Mutational analysis of a nanobody designed against a DUF6894 protein

The site posed a problem of mixed chemistry: a binder had to cover a patch of phenylalanine, leucine and alanine side chains while accommodating the many carboxylates and the arginines around it. This surface spanned helix, strand and loop segments of a DUF6894 domain-containing protein from Bosea sp. PAMC 26642. The binder was a 125-residue nanobody, numbered sequentially along its chain.

Target sequence: MPRFFFTTHDSSSVDIDDEGLDFPNERAAKNAAQRALVDIADEHLPDGERADFKVEVENADHAKIYDASLRFEAREPGQTAEDNDRALDEAADRIAAALKGMR

Starting nanobody: QVQLQESGGGLVQAGGSLRLSCAASGGTSSLKAVGWFRQAPGKEREFVAASVWSDDMPYYADSVRGRFTISRDNAKNTVYLEMNSLKPEDTAVYYCAAQRRFSIHIRRESAYDFWGQGTQVTVSS

Predicted starting complex, target first:
Amino acid sequence: MPRFFFTTHDSSSVDIDDEGLDFPNERAAKNAAQRALVDIADEHLPDGERADFKVEVENADHAKIYDASLRFEAREPGQTAEDNDRALDEAADRIAAALKGMR
Amino acid sequence: QVQLQESGGGLVQAGGSLRLSCAASGGTSSLKAVGWFRQAPGKEREFVAASVWSDDMPYYADSVRGRFTISRDNAKNTVYLEMNSLKPEDTAVYYCAAQRRFSIHIRRESAYDFWGQGTQVTVSS
Repeated sequence: MPRFFFTTHDSSSVDIDDEGLDFPNERAAKNAAQRALVDIADEHLPDGERADFKVEVENADHAKIYDASLRFEAREPGQTAEDNDRALDEAADRIAAALKGMR
Repeated sequence: QVQLQESGGGLVQAGGSLRLSCAASGGTSSLKAVGWFRQAPGKEREFVAASVWSDDMPYYADSVRGRFTISRDNAKNTVYLEMNSLKPEDTAVYYCAAQRRFSIHIRRESAYDFWGQGTQVTVSS
């Protein structure tokens, strides 16, 4: 059975998979990645008002074959100014990155 | 709190079979996976097999694939490890471990929140 590697991202850390798991095919590995993503989110919510979770899947040749993510946002009434500041910071970062062509 | 109790260990001749049981109690509806680990004298504890509640496929260490079978009985809250074609190098204390929070890194000891006390398996030549 082919081996796949799962790198997981939560709100504070990245866990790189150096051992891998065997699946009969890519579809099975993708399904496992989706399940893992949901479980990561369940474990870490509601630790804040924003969170990003991601699972990346690589095959035995270390080629990325799948990438799945969840973005969580929660707002309380009256928090628009904080959301605007965050959005402006993200937009500024994106613009700077585009102008340089590299990060 | 989740409690795990292994049973079924013992002495068996090489080529023989044993079935280990891991009975879970104390809030078992929240479990995401059960794994088996083993520790031979003078060695580090190593992954053997795992059953994941959300997945239809069991997981095995390369050294036991084809010889060991993990299964579960949800009505009894029990996970089984059927060990066939046993070899002297399978001699170890076998531990059952459970995840309350799922981690895809099921081969790591750190991925498991609860542990049994272990059951001795000895395979003689």

All structures and effects reported here came from computational prediction, not from measurement.

In the starting model, the nanobody's CDR3 reached from the target's helix (A36, D39, E43) across F6 and L21 to an acidic strand (D15, D17). CDR2 covered a target loop around F23, and framework residues D62 and R65 formed salt bridges with target R3 and D22, respectively. Each variant was made from, and compared with, the current lead, initially the starting design.

Variant 1. S54H in CDR2 with R108M in CDR3 ranked worse than the starting design. S54 had only grazed target R35, whereas R108 had formed a salt bridge with target D15 and a hydrogen bond to the backbone of I16. Methionine's side chain could replace neither interaction, a plausible cost, although the larger histidine may also have contributed. The variant could not be placed reliably on the target.

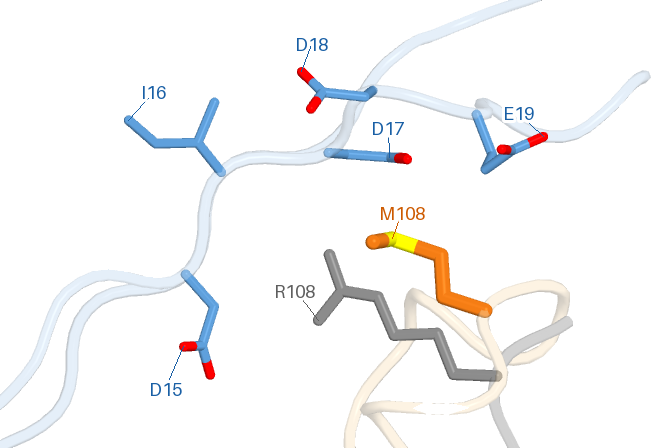
R108M near target D15, I16 and D17, with the old side chain in gray, the new one in orange and target residues in blue. Here and below, any dashes link polar atoms that lie close in one sampled model; the description keeps to bonds found in a majority of the models.

Variant 2. The CDR3 mutations F102L, I106L and R107W were together expected to reduce affinity. F102 had rested against target A36 and D39, I106 against L21, and R107 against E19. Tryptophan removed a positive charge near the target's R3, but also one suited to its E19, while leucine at 102 offered less surface than the ring. With no dependable model of the complex, these effects could not be separated.

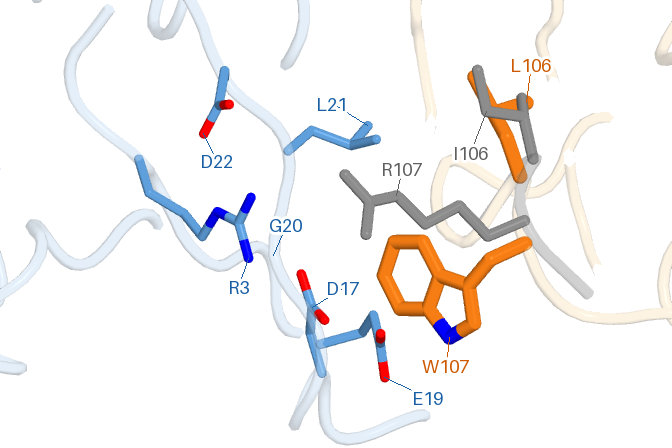
R107W and I106L beside target R3, E19 and L21.

Variant 3. Combining K32L (CDR1), Y59L (CDR2) and F102A (CDR3) made the nanobody less likely to bind, by the model. K32 had lain at the edge of contact with target D39, and Y59 had covered target L21 and F23. Removing aromatic rings at both 59 and 102 probably left nonpolar target surface uncovered, though the new binding geometry was uncertain.

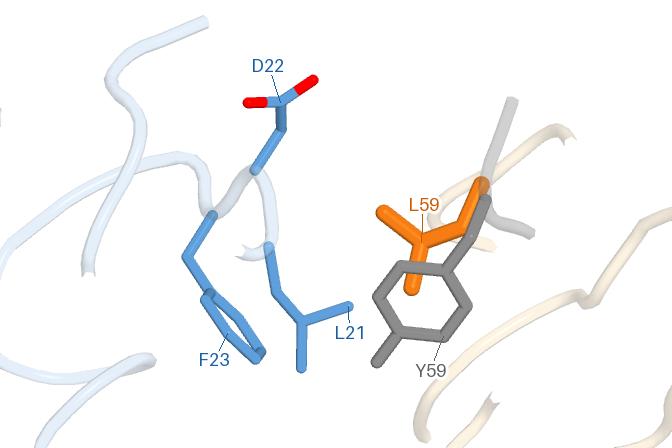
Y59L beside target L21, D22 and F23.

Variant 4. S54Q with R108D was predicted to destabilize the complex. Aspartate put a negative charge where arginine had paired with target D15, so repulsion from the acidic strand was a reasonable explanation. Glutamine also added bulk near target R35. No reliable binding mode emerged, and the starting design remained the current lead.

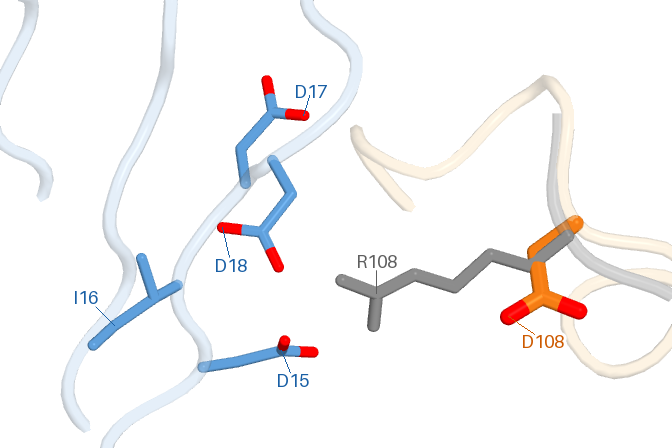
R108D near target D15, I16 and D17.

Variant 5. Q99M, R101Y and I106L, all in CDR3, ranked better and were carried forward. Y101 lay against target E43 as arginine had, L106 kept the contact with target L21, and neither residue at 99 engaged the target steadily. Elsewhere, R108 gained a backbone hydrogen bond with target E19, and R65 no longer sat near the like charge of target R3. A subtle adjustment of fit may have been responsible. The result also suggested that I106L had not been the main liability in variant 2.

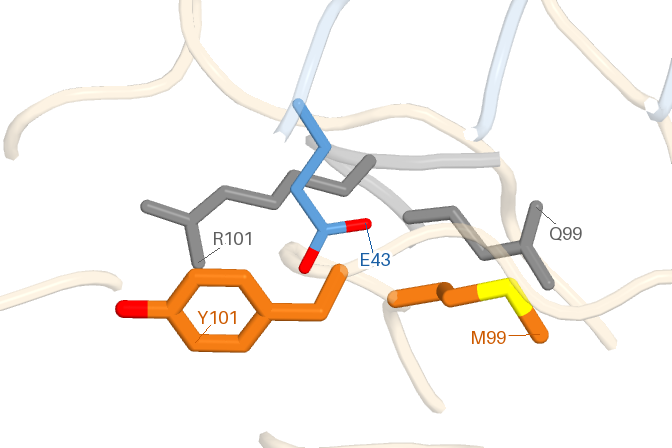
R101Y and Q99M, shown with target E43.

Variant 6. S54A in CDR2 and I104V in CDR3 were expected to enhance affinity, and the pair entered the current lead. S54, which by then hydrogen-bonded to target D39, gave way to an alanine resting against target R35. Valine kept isoleucine's contact with target F6 but touched A32 instead of L21 and A36. The nanobody's K32 gained a salt bridge with target D39 and Y101 reached target D42, although R108 lost its bond with E19 and R65 again approached R3. The smaller side chains may have let the binder settle against the helix.

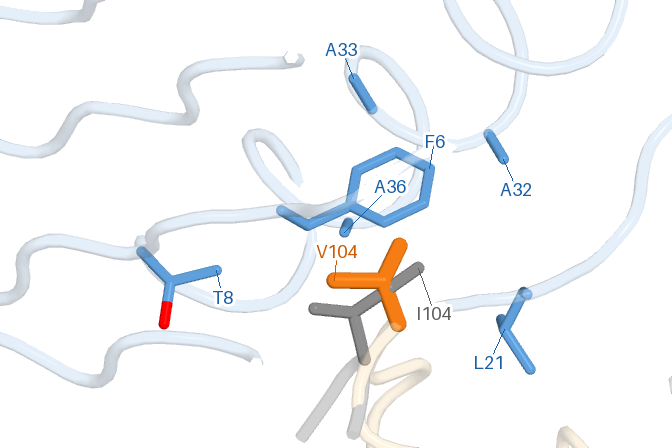
I104V among target F6, L21, A32 and A36.

Variant 7. H105Y, R107H and R108I in CDR3 were predicted to destabilize the complex severely. H105 had hydrogen-bonded to target T8 and lain against D15 and D17. R107 had touched target E19 and bonded to the backbone of G20, while R108 held D15 and I16. Losing both arginines beside this acidic stretch probably mattered, and tyrosine may have fitted the histidine's place poorly. The resulting complex was too uncertain to interpret.

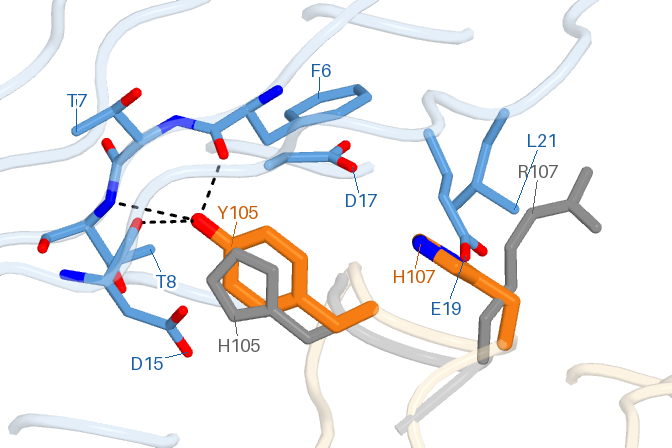
H105Y and R107H near target T8, D15, D17 and E19.

Variant 8. K32H (CDR1) with Y101N and F102E (CDR3) ranked far worse. These mutations took away the lysine paired with target D39, the tyrosine lying over D42 and E43, and the phenylalanine covering A32, R35, A36 and D39. No trustworthy arrangement was found, but a new carboxylate near target D39, with the lysine gone, seemed poorly suited to this helix.

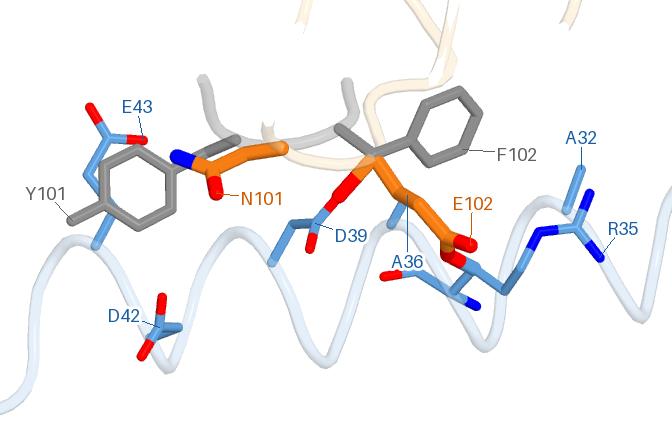
F102E and Y101N along target A32, A36, D39 and E43.

Variant 9. With A54Q in CDR2 and V104E in CDR3, the nanobody was much less likely to bind, by the model. V104 had sat against target F6 and A32, where a glutamate would presumably shed its water without finding a charged partner. Glutamine may also have crowded target R35, which A54 had touched. The model did not settle on a complex that could test either idea.

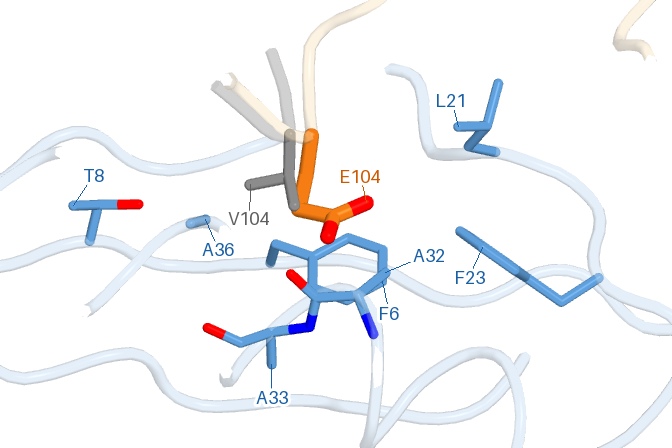
V104E among target F6, L21, A32 and A36.

Variant 10. The CDR3 set Y101R, F102W and L106F was expected to hurt substantially. Arginine at 101 restored the starting residue near target E43, but the other mutations enlarged side chains already in contact with the target's helix and L21. Overcrowding was therefore plausible, although the variant's position on the target was unresolved.

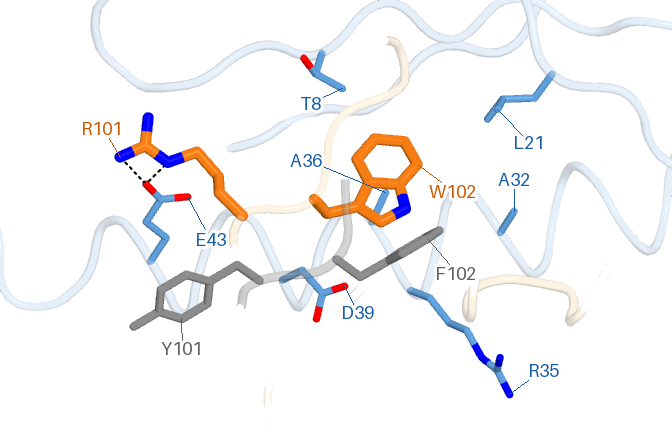
F102W and Y101R beside target R35, A36, D39 and E43.

Variant 11. M57I in CDR2 with E109P in CDR3 was predicted to stabilize the complex, and both were retained. Isoleucine kept methionine's contacts with target F23 and P24 but not that with M1. Position 109 had no steady target contact before or after, so the contacts did not explain the gain. Proline might have stiffened the loop, or removing a negative charge might have suited the acidic target.

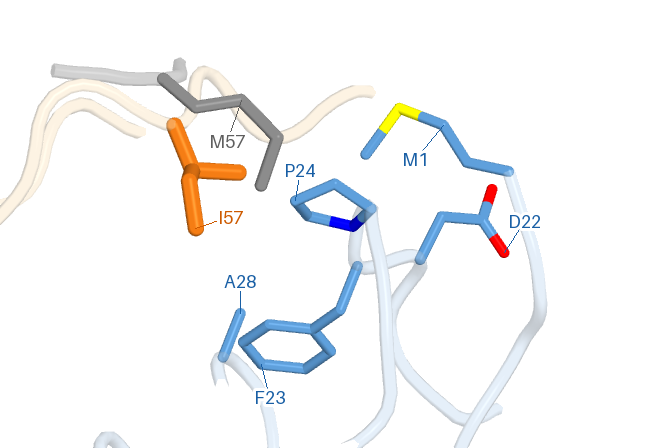
M57I near target M1, F23 and P24.

Variant 12. The CDR2 pair V52W and D55W was expected to reduce affinity sharply. V52 had only brushed target R35, whereas D55 had formed a salt bridge with it. The tryptophans removed that pairing and added considerable bulk beside the helix. Crowding was a possible cause, but no credible complex was obtained.

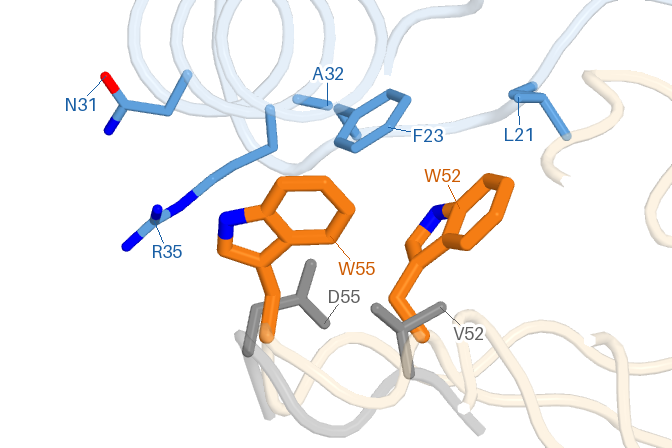
D55W and V52W near target N31, A32 and R35.

Variant 13. F102L, V104I and L106I in CDR3 ranked far below the current lead. These positions had contacted the target's helix, F6 and L21, and the variant could not be docked with any certainty. Since both isoleucines had been present in the starting design, suspicion fell on the loss of the ring at 102, as in variant 2. The reversions may nevertheless have undone earlier gains.

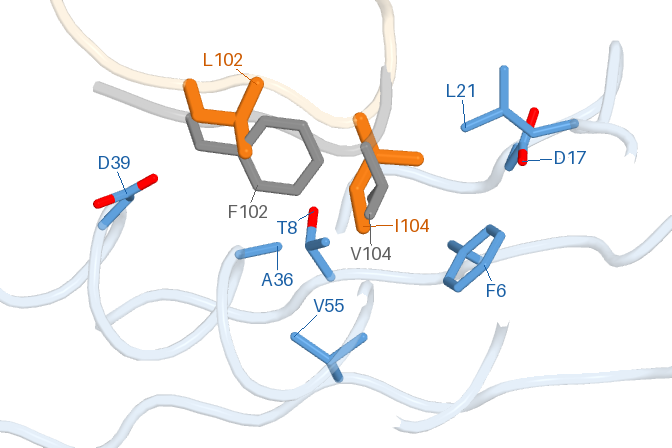
V104I and F102L near target F6, L21, A36 and D39.

Variant 14. Y101W, F102V and V104P, again in CDR3, were expected to hurt markedly. Tryptophan enlarged the residue over target D42 and E43, and valine shortened the one covering target A32 and A36. Proline, replacing the valine against target F6, restricted the backbone and may have distorted the loop. The new contacts could not be established.

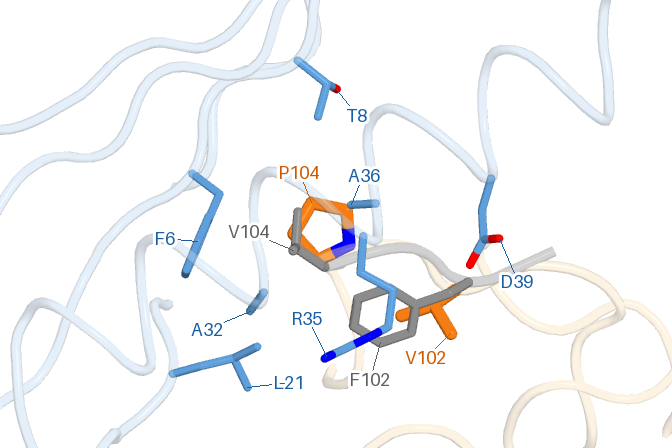
V104P and F102V near target F6, A32, A36 and D39.

Variant 15. V52S and P58T (CDR2) with R100K (CDR3) made binding more likely, by the model, and were carried forward. S52 lost valine's marginal contact with target R35, position 58 still had no steady contact, and K100 skimmed target D39 as arginine had. Around them, D55 gained contact with target A32, Y101 with D39, and R107 with L21. Meanwhile A54 left target R35, D55 lost its salt bridge to it, and F102 stopped lying against D39 but kept its backbone hydrogen bond. The benefit seemed indirect, and that salt bridge appeared dispensable.

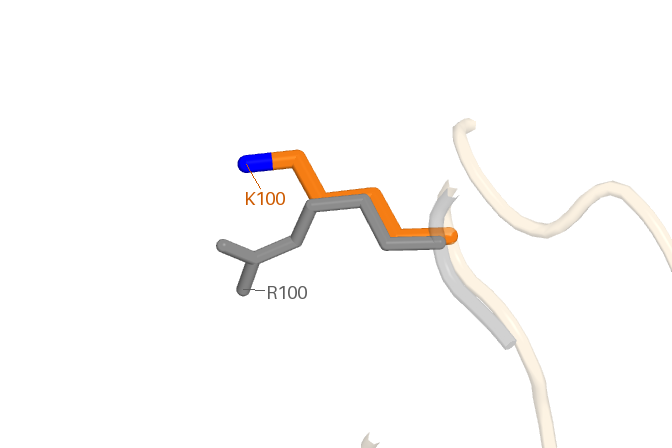
R100K, with no target residue close enough to be drawn.

Variant 16. I57F (CDR2), Y101L and L106F (CDR3) were predicted to destabilize the complex greatly. Phenylalanines replaced the aliphatic residues against target P24 and L21, while leucine removed the ring and hydroxyl that had lain along target D39, D42 and E43. Excess bulk or a purely nonpolar group among carboxylates could have been responsible, but the modelled complex was unreliable.

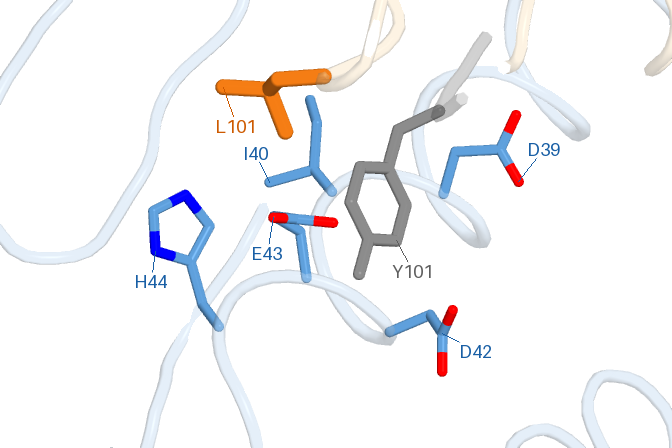
Y101L beside target D39, D42 and E43.

Variant 17. The CDR3 mutations Y101F, F102T and V104Y were expected to reduce affinity considerably. They removed a hydroxyl near the target's helical carboxylates, shrank the residue covering its A32, R35 and A36, and put a large ring where valine had fitted against its F6, A32 and A36. No clear binding mode remained, and a mismatch of shape was a likely cause.

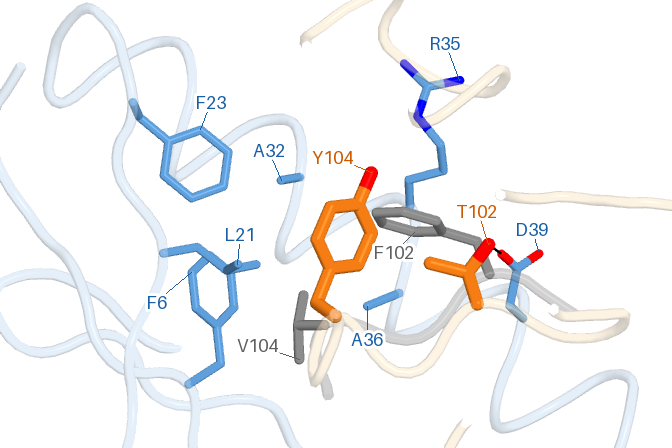
V104Y and F102T among target F6, L21, A32 and A36.

Variant 15 was the best design overall. It ranked far better than the start, had a confidently predicted interface, and carried V52S, S54A, M57I, P58T, Q99M, R100K, R101Y, I104V, I106L and E109P.

Final nanobody: QVQLQESGGGLVQAGGSLRLSCAASGGTSSLKAVGWFRQAPGKEREFVAASSWADDITYYADSVRGRFTISRDNAKNTVYLEMNSLKPEDTAVYYCAAMKYFSVHLRRPSAYDFWGQGTQVTVSS

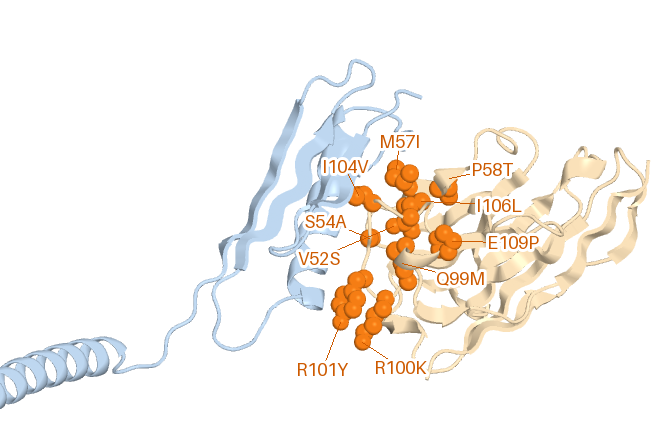
The final complex, with the target in pale blue, the nanobody in pale orange and side chains that differ from the start as orange spheres.

Because mutations were always made in groups, preferences at single positions remained inferences. For the target's nonpolar patch (F6, L21, A32, A36), the predictions favored phenylalanine at binder position 102, a compact valine at 104 and leucine at 106, with Y59 and I57 covering the adjoining loop. Around the patch they favored polar partners: K32 and Y101 for the target's helical carboxylates, H105 for its T8, and R107 and R108 for its E19 and D15 and the nearby backbone. Framework residues D62 and R65 kept their pairings with target R3 and D22. The predictions argued against replacing F102 or R108, placing acidic residues at 102, 104 or 108, and adding bulk at 52, 54, 55, 104 or 106.